# Side-chain replacements in a minibinder against 5-formyltetrahydrofolate cyclo-ligase

The binder covered a surface formed by the N-terminal helix, nearby strands and C-terminal tail of a Lachnospiraceae 5-formyltetrahydrofolate cyclo-ligase, where hydrophobic side chains lay among charged ones. All structures and binding outcomes came from computation, and none was measured.

Target sequence: MRREYSRKIAEQVISHPLFLWAEEIYCYVSHGTEVPTNEIFSAAWRCGKKTAVPKVQGAHDMGFYFIRSMKELAPGCWNILEPIGKPETLAEGKKVLVILPGAAFDKCGNRIGYGKGYYDTYLKKHPEYRRIGLAFSTQCVKTIPAESHDVPVEFVVTERGILCQNNYQEIL

Starting binder, 76 residues in four helices: MQSVPELYNELYRIFKENNFEDEFDEQIIYIMEGNAKAFKKLLREVFKKVSKETQEKIKELFREFVEAWIRHAKGN

Modelled complex:
């Protein structure tokens, strides 16, 4: 069941125009109950895209660092895999898709994270980066109160489809 | 029936060949969010500079792209 849902989510991400557009994919390394991300990394590499993974560097301080394989990761604090974080691998780019986890999402792309605001702080520094949240459909709720410092995702991808629904009739 | 990636790449190639790559990159995401005004603005600027044949090809490919995207986004 979770493997099937995870595969469906990965397929939707890989076919998403933001993924096709991006030259660089900044993606979390899944932990615990998060949507698994291994297939997304594998697809990015097959497509010749650069990938980066997050590393917490201090209070509210997070950066993304380029990796070429999952073998470049090691357990850090709380046994969460992270990159070594050499300064020359610090990631920054023009056509960047950031793929985010969260405890909950709503249809507007608002999310509840894990309490530290690392992604909001990071994304405020990079307003041009595009944003997709990954969630199982059970993590989707009707409404999440947004605050001024919160940075929403543009699309939420679930095993049942893209959560942020739009009126395509006006386009056709 | 062409897939979303195939249709995206065909559209991208046409816009790139006609020097509208940056405009395509900026507007395609709003189009996927259902922003008809952004799409019509993009088409207006592009259609000033391309042949009628290219205009018709873009219209058909875009229609196919949006239809394919809707099916994919709904999980079908």
């Amino acid at each position: 069941m979770r493997r099937e849902y995870s595969r469906k989510i990965a397929e939707q991400v890989i076919s998403h125009p933001l993924f096709l557009w991006a030259e660089e994919i900044y993606c979390y390394v899944s932990h615990g109950t998060e949507v698994p991300t291994n297939e997304i990394f594998s697809a990015a590499w097959r497509c010749g895209k650069k990938t980066a993974v997050p590393k917490v560097q201090g209070a509210h301080d997070m950066g993304f660092y380029f990796i070429r394989s999952m073998k470049e990761l090691a357990p850090g604090c709380w046994n969460i895999l992270e990159p070594i974080g050499k300064p020359e691998t610090l990631a920054e780019g023009k056509k960047v898709l950031v793929i985010l986890p969260g405890a909950a999402f709503d249809k507007c792309g608002n999310r509840i994270g894990y309490g530290k605001g690392y992604y909001d702080t990071y994304l405020k520094k990079h307003p041009e980066y595009r944003r997709i949240g990954l969630a199982f459909s059970t993590q989707c709720v009707k409404t999440i109160p947004a605050e001024s410092h919160d940075v929403p995702v543009e699309f939420v991808v679930t095993e049942r489809g893209i959560l942020c629904q739009n009126n395509y009739q006006e386009i056709l | 029936m062409q897939s979303v990636p195939e249709l995206y790449n065909e559209l991208y190639r046409i816009f790139k060949e006609n020097n509208f790559e940056d405009e395509f990159d900026e507007q395609i995401i709003y189009i996927m969010e259902g922003n008809a005004k952004a799409f019509k603005k993009l088409l207006r600027e592009v259609f000033k500079k391309v042949s009628k044949e290219t205009q018709e090809k873009i219209k058909e490919l875009f229609r196919e792209f949006v239809e394919a995207w809707i099916r994919h986004a709904k999980g079908n």

Each variant was compared with its parent, the best design up to that point. Replacements always refer to the binder.

## His72 to Leu

Replacing His72 with Leu was predicted to help binding greatly. In helix 4, histidine had rested against target Gln12 and Ser15. Leucine kept both contacts and also reached target Ile162, suggesting that a nonpolar side chain suited this partly hydrophobic site. The variant became the parent.

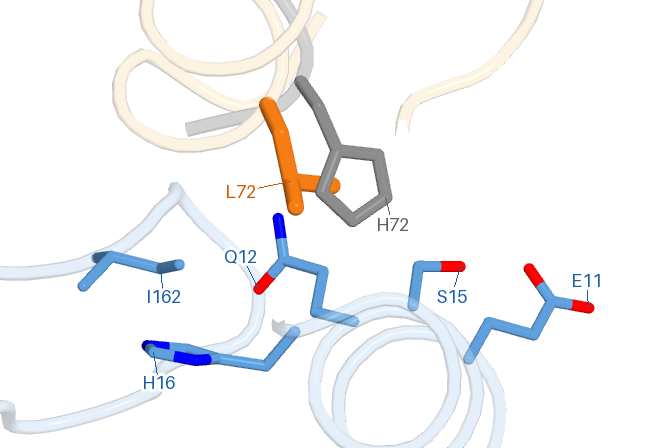
His72 to Leu near target Gln12, Ser15 and Ile162, with the old side chain gray, the new one orange and target residues blue. Throughout, dashed lines are the polar contacts of just the one model drawn; a bond that most other predictions lack is treated as absent in the text.

## Asp25 to Thr and Ile29 to Val

Overall, the variant with Thr25 and Val29 was predicted to bind far more weakly. In helix 2, threonine could not keep the aspartate's salt bridge to target Lys95, and the shorter valine retained target Leu18 and Arg130 but lost Trp21. Either loss may have mattered, and the pair was dropped.

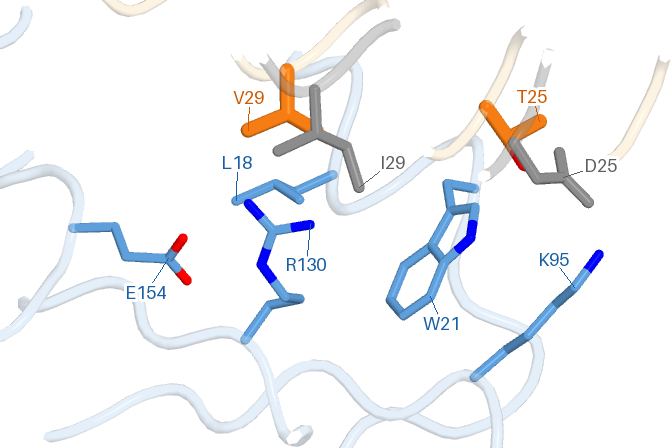
Asp25 to Thr and Ile29 to Val, with target Leu18, Trp21, Lys95 and Arg130.

## Gly34 to His

Predicted affinity after Gly34 to His stood below the parent's. This loop glycine had only grazed the target's tail. Histidine lay against target Asn166 and Asn167 and hydrogen-bonded to the latter's backbone, so its own contacts did not explain the decline. Glycine was kept.

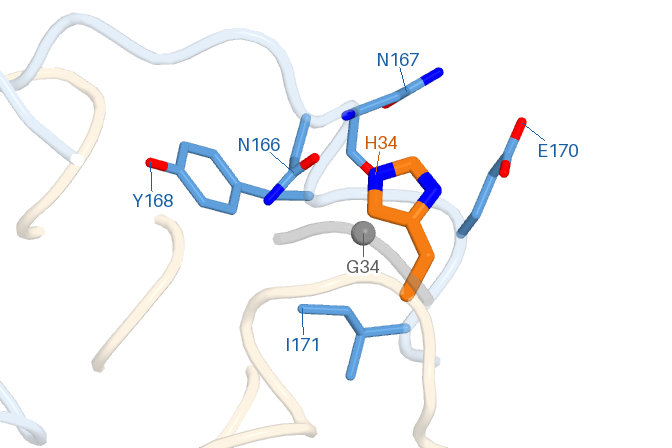
Gly34 to His beside target Asn166, Asn167 and Tyr168.

## Leu72 to Ile

Changing Leu72 to Ile was predicted to hurt binding. Isoleucine held on to target Gln12 but lost Ser15 and Ile162. Its branch point, closer to the backbone, probably gave it the wrong shape to span the site despite similar hydrophobicity. Leucine stayed.

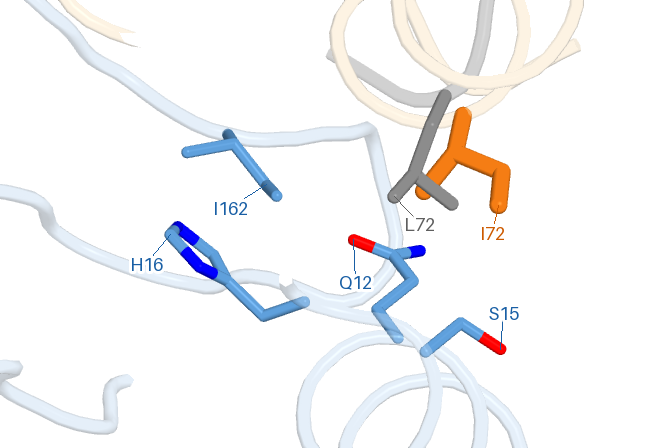
Leu72 to Ile, with target Gln12, Ser15 and Ile162.

## Ala36 to Val and Val66 to Ile

Taken together, Val36 and Ile66 left predicted binding about the same. Position 36, in helix 3, exchanged target Ile171 for Glu170, while position 66, in helix 4, kept target Leu172 but lost Ile171. The added bulk brought no evident benefit and was not retained.

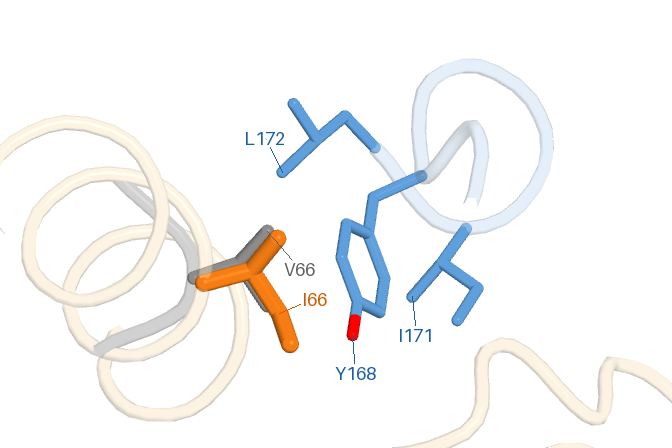
Val66 to Ile near target Tyr168, Ile171 and Leu172.

## Phe62 to Tyr

Computed affinity after Phe62 to Tyr was roughly level with the parent's. The helix 4 ring gave up packing against target Ile171 and formed a hydrogen bond to that residue's backbone, possibly an even trade. The parent was unchanged.

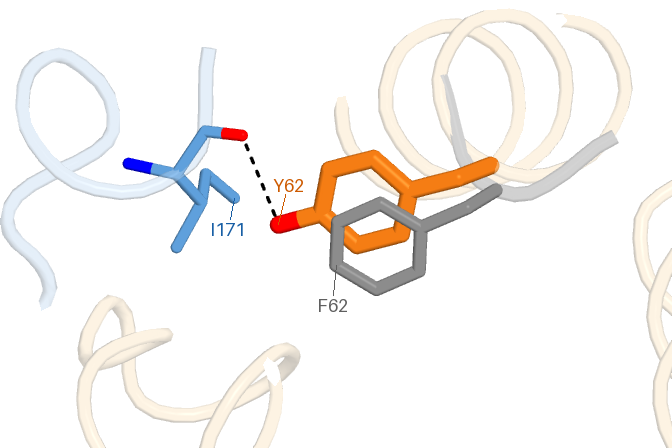
Phe62 to Tyr beside target Ile171.

## Pro5 to Arg

Arginine in place of Pro5 was predicted to harm binding severely. In helix 1, proline had sat against target Ser15 and Leu20. Arginine kept Leu20 and hydrogen-bonded to the backbone of target Ile14, but lost Ser15. A compact, rigid residue apparently fitted better than a long, charged one, and proline remained.

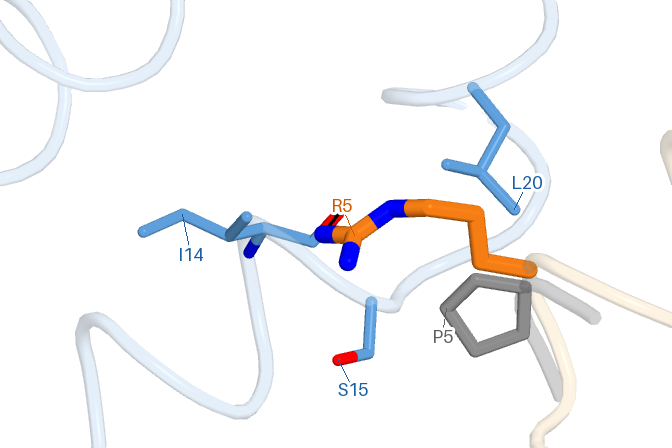
Pro5 to Arg, with target Ile14, Ser15 and Leu20.

## Phe65 to Met

On balance, the Phe65 to Met variant was expected to bind more weakly. The helix 4 ring had covered target Pro17, whereas methionine made no lasting contact. Binder Val4 and Tyr8 also lost Pro17, suggesting that the ring supported packing around it. Phenylalanine was kept.

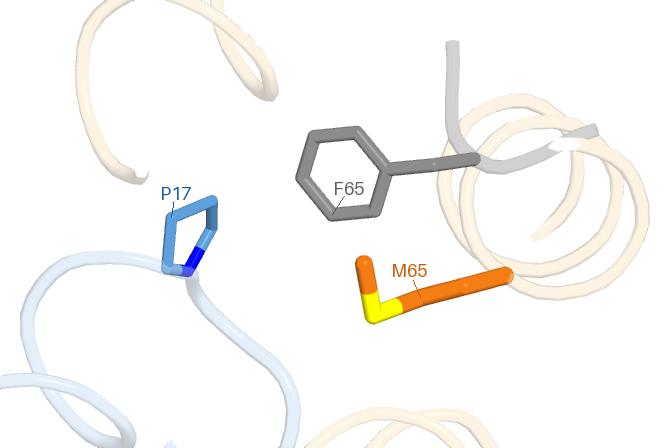
Phe65 to Met beside target Pro17.

## Met32 to Tyr and Lys40 to Phe

Predicted affinity with Tyr32 and Phe40 fell far below the parent's, and the complex could not be modelled reliably. Met32, in helix 2, had nestled against target His16, Pro17 and Phe155, while Lys40, in helix 3, only brushed target Glu170 and Ile171. Crowding at position 32 was plausible but untested alone. Both replacements were discarded.

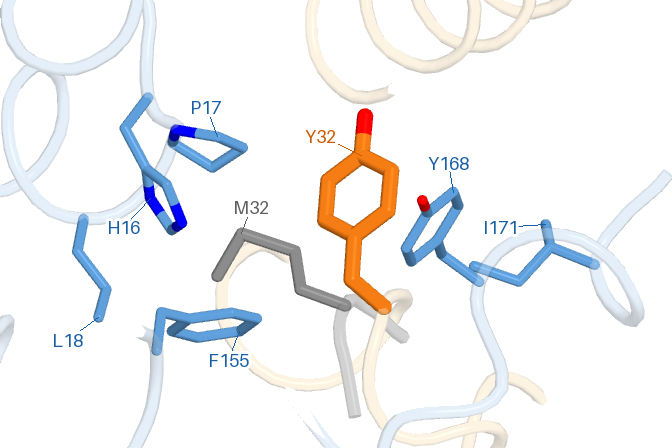
Met32 to Tyr, with target His16, Pro17, Leu18 and Phe155.

## Gly34 to Tyr

Replacing Gly34 with Tyr was predicted to weaken binding greatly. Like glycine, tyrosine merely skimmed the target's tail, and binder Met32 lost its backbone hydrogen bond to target Asn166. Together with the histidine result, this suggested that the loop needed glycine's small size or backbone freedom. Glycine again stayed.

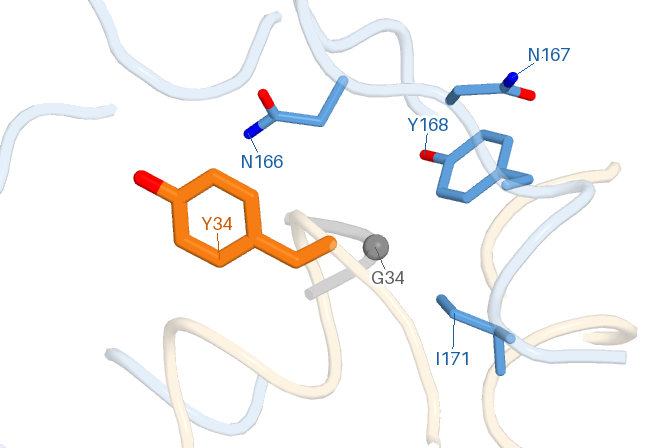
Gly34 to Tyr near target Asn166, Asn167 and Ile171.

## Tyr8 to Phe and Leu72 to Phe

Altogether, the variant with Phe8 and Phe72 was predicted to bind more strongly. Both kept their target partners: Pro17, Leu20 and Trp21 for position 8 in helix 1, and Gln12, Ser15 and Ile162 for position 72. Target Lys95 switched its salt bridge from binder Asp25 to binder Glu21. Closer nonpolar packing may have helped, though neither replacement could be credited separately. This variant became the parent.

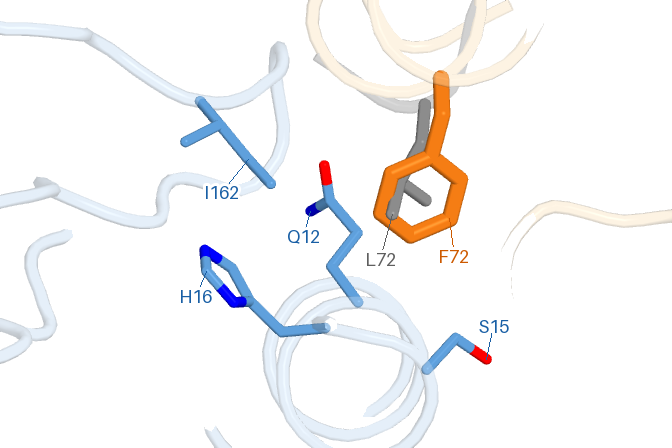
Leu72 to Phe, with target Gln12, Ser15 and Ile162.

## Lys74 to Arg

Modelled affinity after Lys74 to Arg stayed near the parent's. Both side chains, at the end of helix 4, were positively charged and made only glancing contact with target Arg160, consistent with a peripheral role. Lysine was retained.

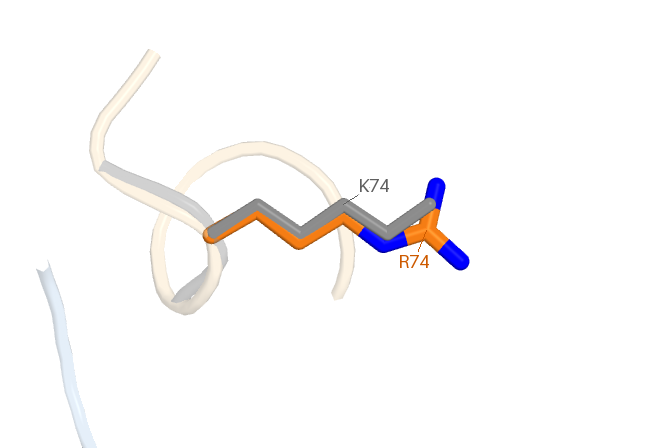
Lys74 to Arg, with no target residue near enough to be drawn.

## Phe8 to Leu and Gly75 to Phe

Introducing Leu8 and Phe75 was predicted to impair binding severely, leaving no trustworthy model of the complex. Leucine removed the ring that had met target Pro17, Leu20 and Trp21, while phenylalanine added bulk where a loop glycine had skirted target Arg160 and Gly161. Either could have been responsible, and neither was kept.

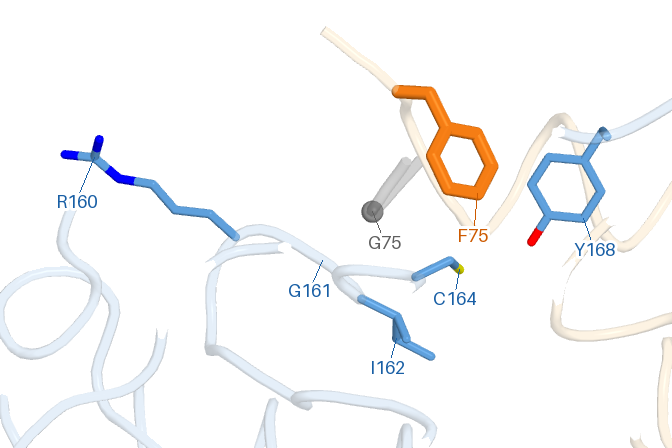
Gly75 to Phe near target Arg160, Gly161 and Ile162, with the variant overlaid on the parent's pose.

## Ala73 to Tyr

In sum, the Ala73 to Tyr variant was predicted to bind less well. This helix 4 position kept its backbone hydrogen bond to target Ile162, and tyrosine added packing there and a hydrogen bond to the backbone of target Asn166. However, binder Met32 lost target His16 and binder Val66 lost target Ile171, so the ring may have disturbed the surrounding fit. Alanine stayed.

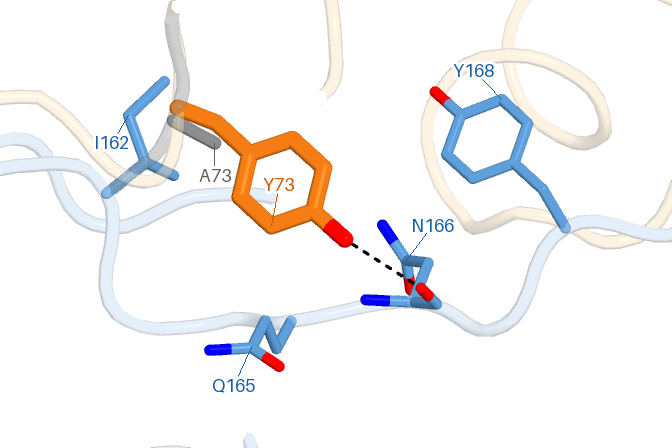
Ala73 to Tyr, with target Ile162, Asn166 and Tyr168.

## Ile29 to Gln

Expected affinity after Ile29 to Gln lay below the parent's. Isoleucine had packed against target Leu18, Arg130, Glu154 and Phe155, whereas glutamine only grazed Arg130 and Glu154. Despite its charged residues, this patch seemed to prefer a substantial nonpolar side chain, and isoleucine was kept.

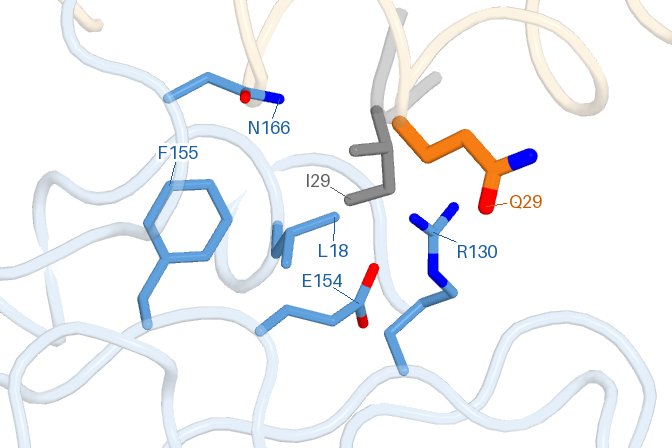
Ile29 to Gln, with target Leu18, Arg130, Glu154 and Phe155.

## Asn9 to Gly and Lys74 to Val

Combining Gly9 with Val74 was predicted to hurt binding greatly. Position 9 lost a faint contact with target Leu20, and position 74 remained marginal. Nearby, binder Pro5 lost target Ser15 and binder Phe8 lost target Leu20. Glycine may have loosened helix 1, although its effect was not isolated. The pair was dropped.

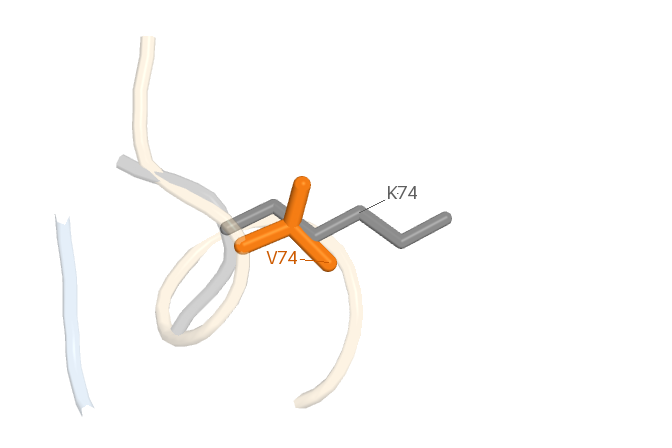
Lys74 to Val, with no target residue within drawing range.

## Gln27 to Ala

All told, the Gln27 to Ala variant was predicted to bind far more strongly. Neither residue at this helix 2 position contacted the target consistently, but the binder shifted. Its Asp25 regained the salt bridge to target Lys95, Ile29 reached target Trp21 and Ile31 met target Ile171, while some helix 1 contacts were lost. The benefit was presumably indirect, perhaps through alanine's preference for helices. The replacement was carried forward.

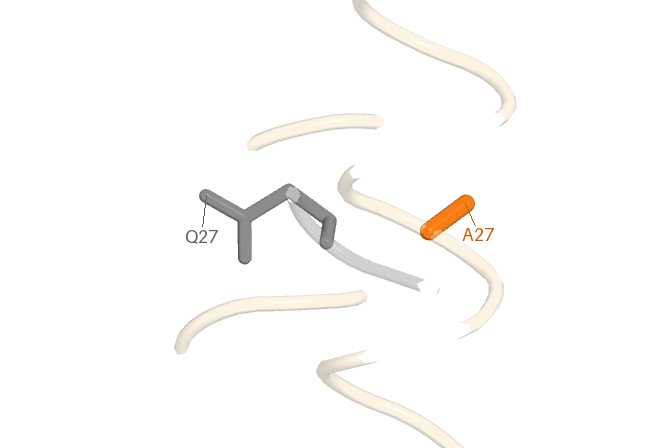
Gln27 to Ala, with the parent overlaid on the new pose and no target residue close enough to be drawn.

## The resulting design and the target's preferences

The best design carried Tyr8 to Phe, Gln27 to Ala and His72 to Phe. It had a confidently modelled interface and was predicted to bind far better than the starting binder.

Final sequence: MQSVPELFNELYRIFKENNFEDEFDEAIIYIMEGNAKAFKKLLREVFKKVSKETQEKIKELFREFVEAWIRFAKGN

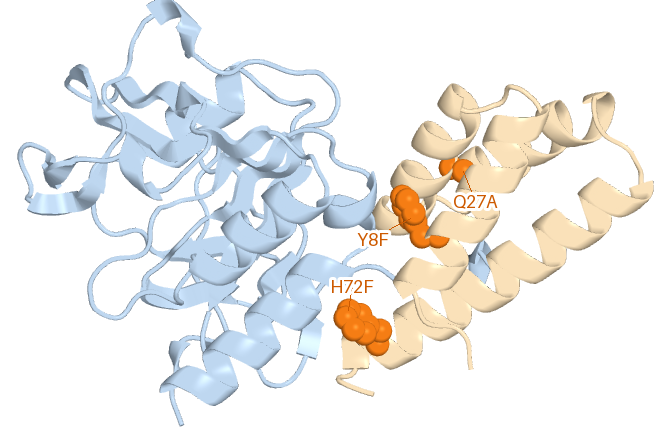
The final complex, with the target pale blue, the binder pale orange and side chains differing from the start as orange spheres.

The predictions favored nonpolar cover of the target's N-terminal helix. Binder Phe65 lay on target Pro17, with Met32 and Trp69 alongside, and compact Pro5 and aromatic Phe8 met target Leu20. Binder position 72 did best with Leu or, alongside Phe8, with Phe, both of which spanned target Gln12, Ser15 and Ile162. Helix 2 was best served by Ile29 near target Trp21 and Arg130, and by Ala27 away from the interface. The best model also paired binder Asp25 with target Lys95 and binder Glu33 with target Arg130, while binder Ile31, Phe39, Val66 and Ile70 covered the hydrophobic tail.

The predictions disfavored rings at binder positions 34 and 73, arginine at 5, glutamine at 29, methionine at 65 and isoleucine at 72. New hydrogen bonds to the target's backbone did not improve predicted binding in the variants that formed them through a replaced side chain, whereas the best design preserved close nonpolar packing and kept Gly34 and Ala73 small.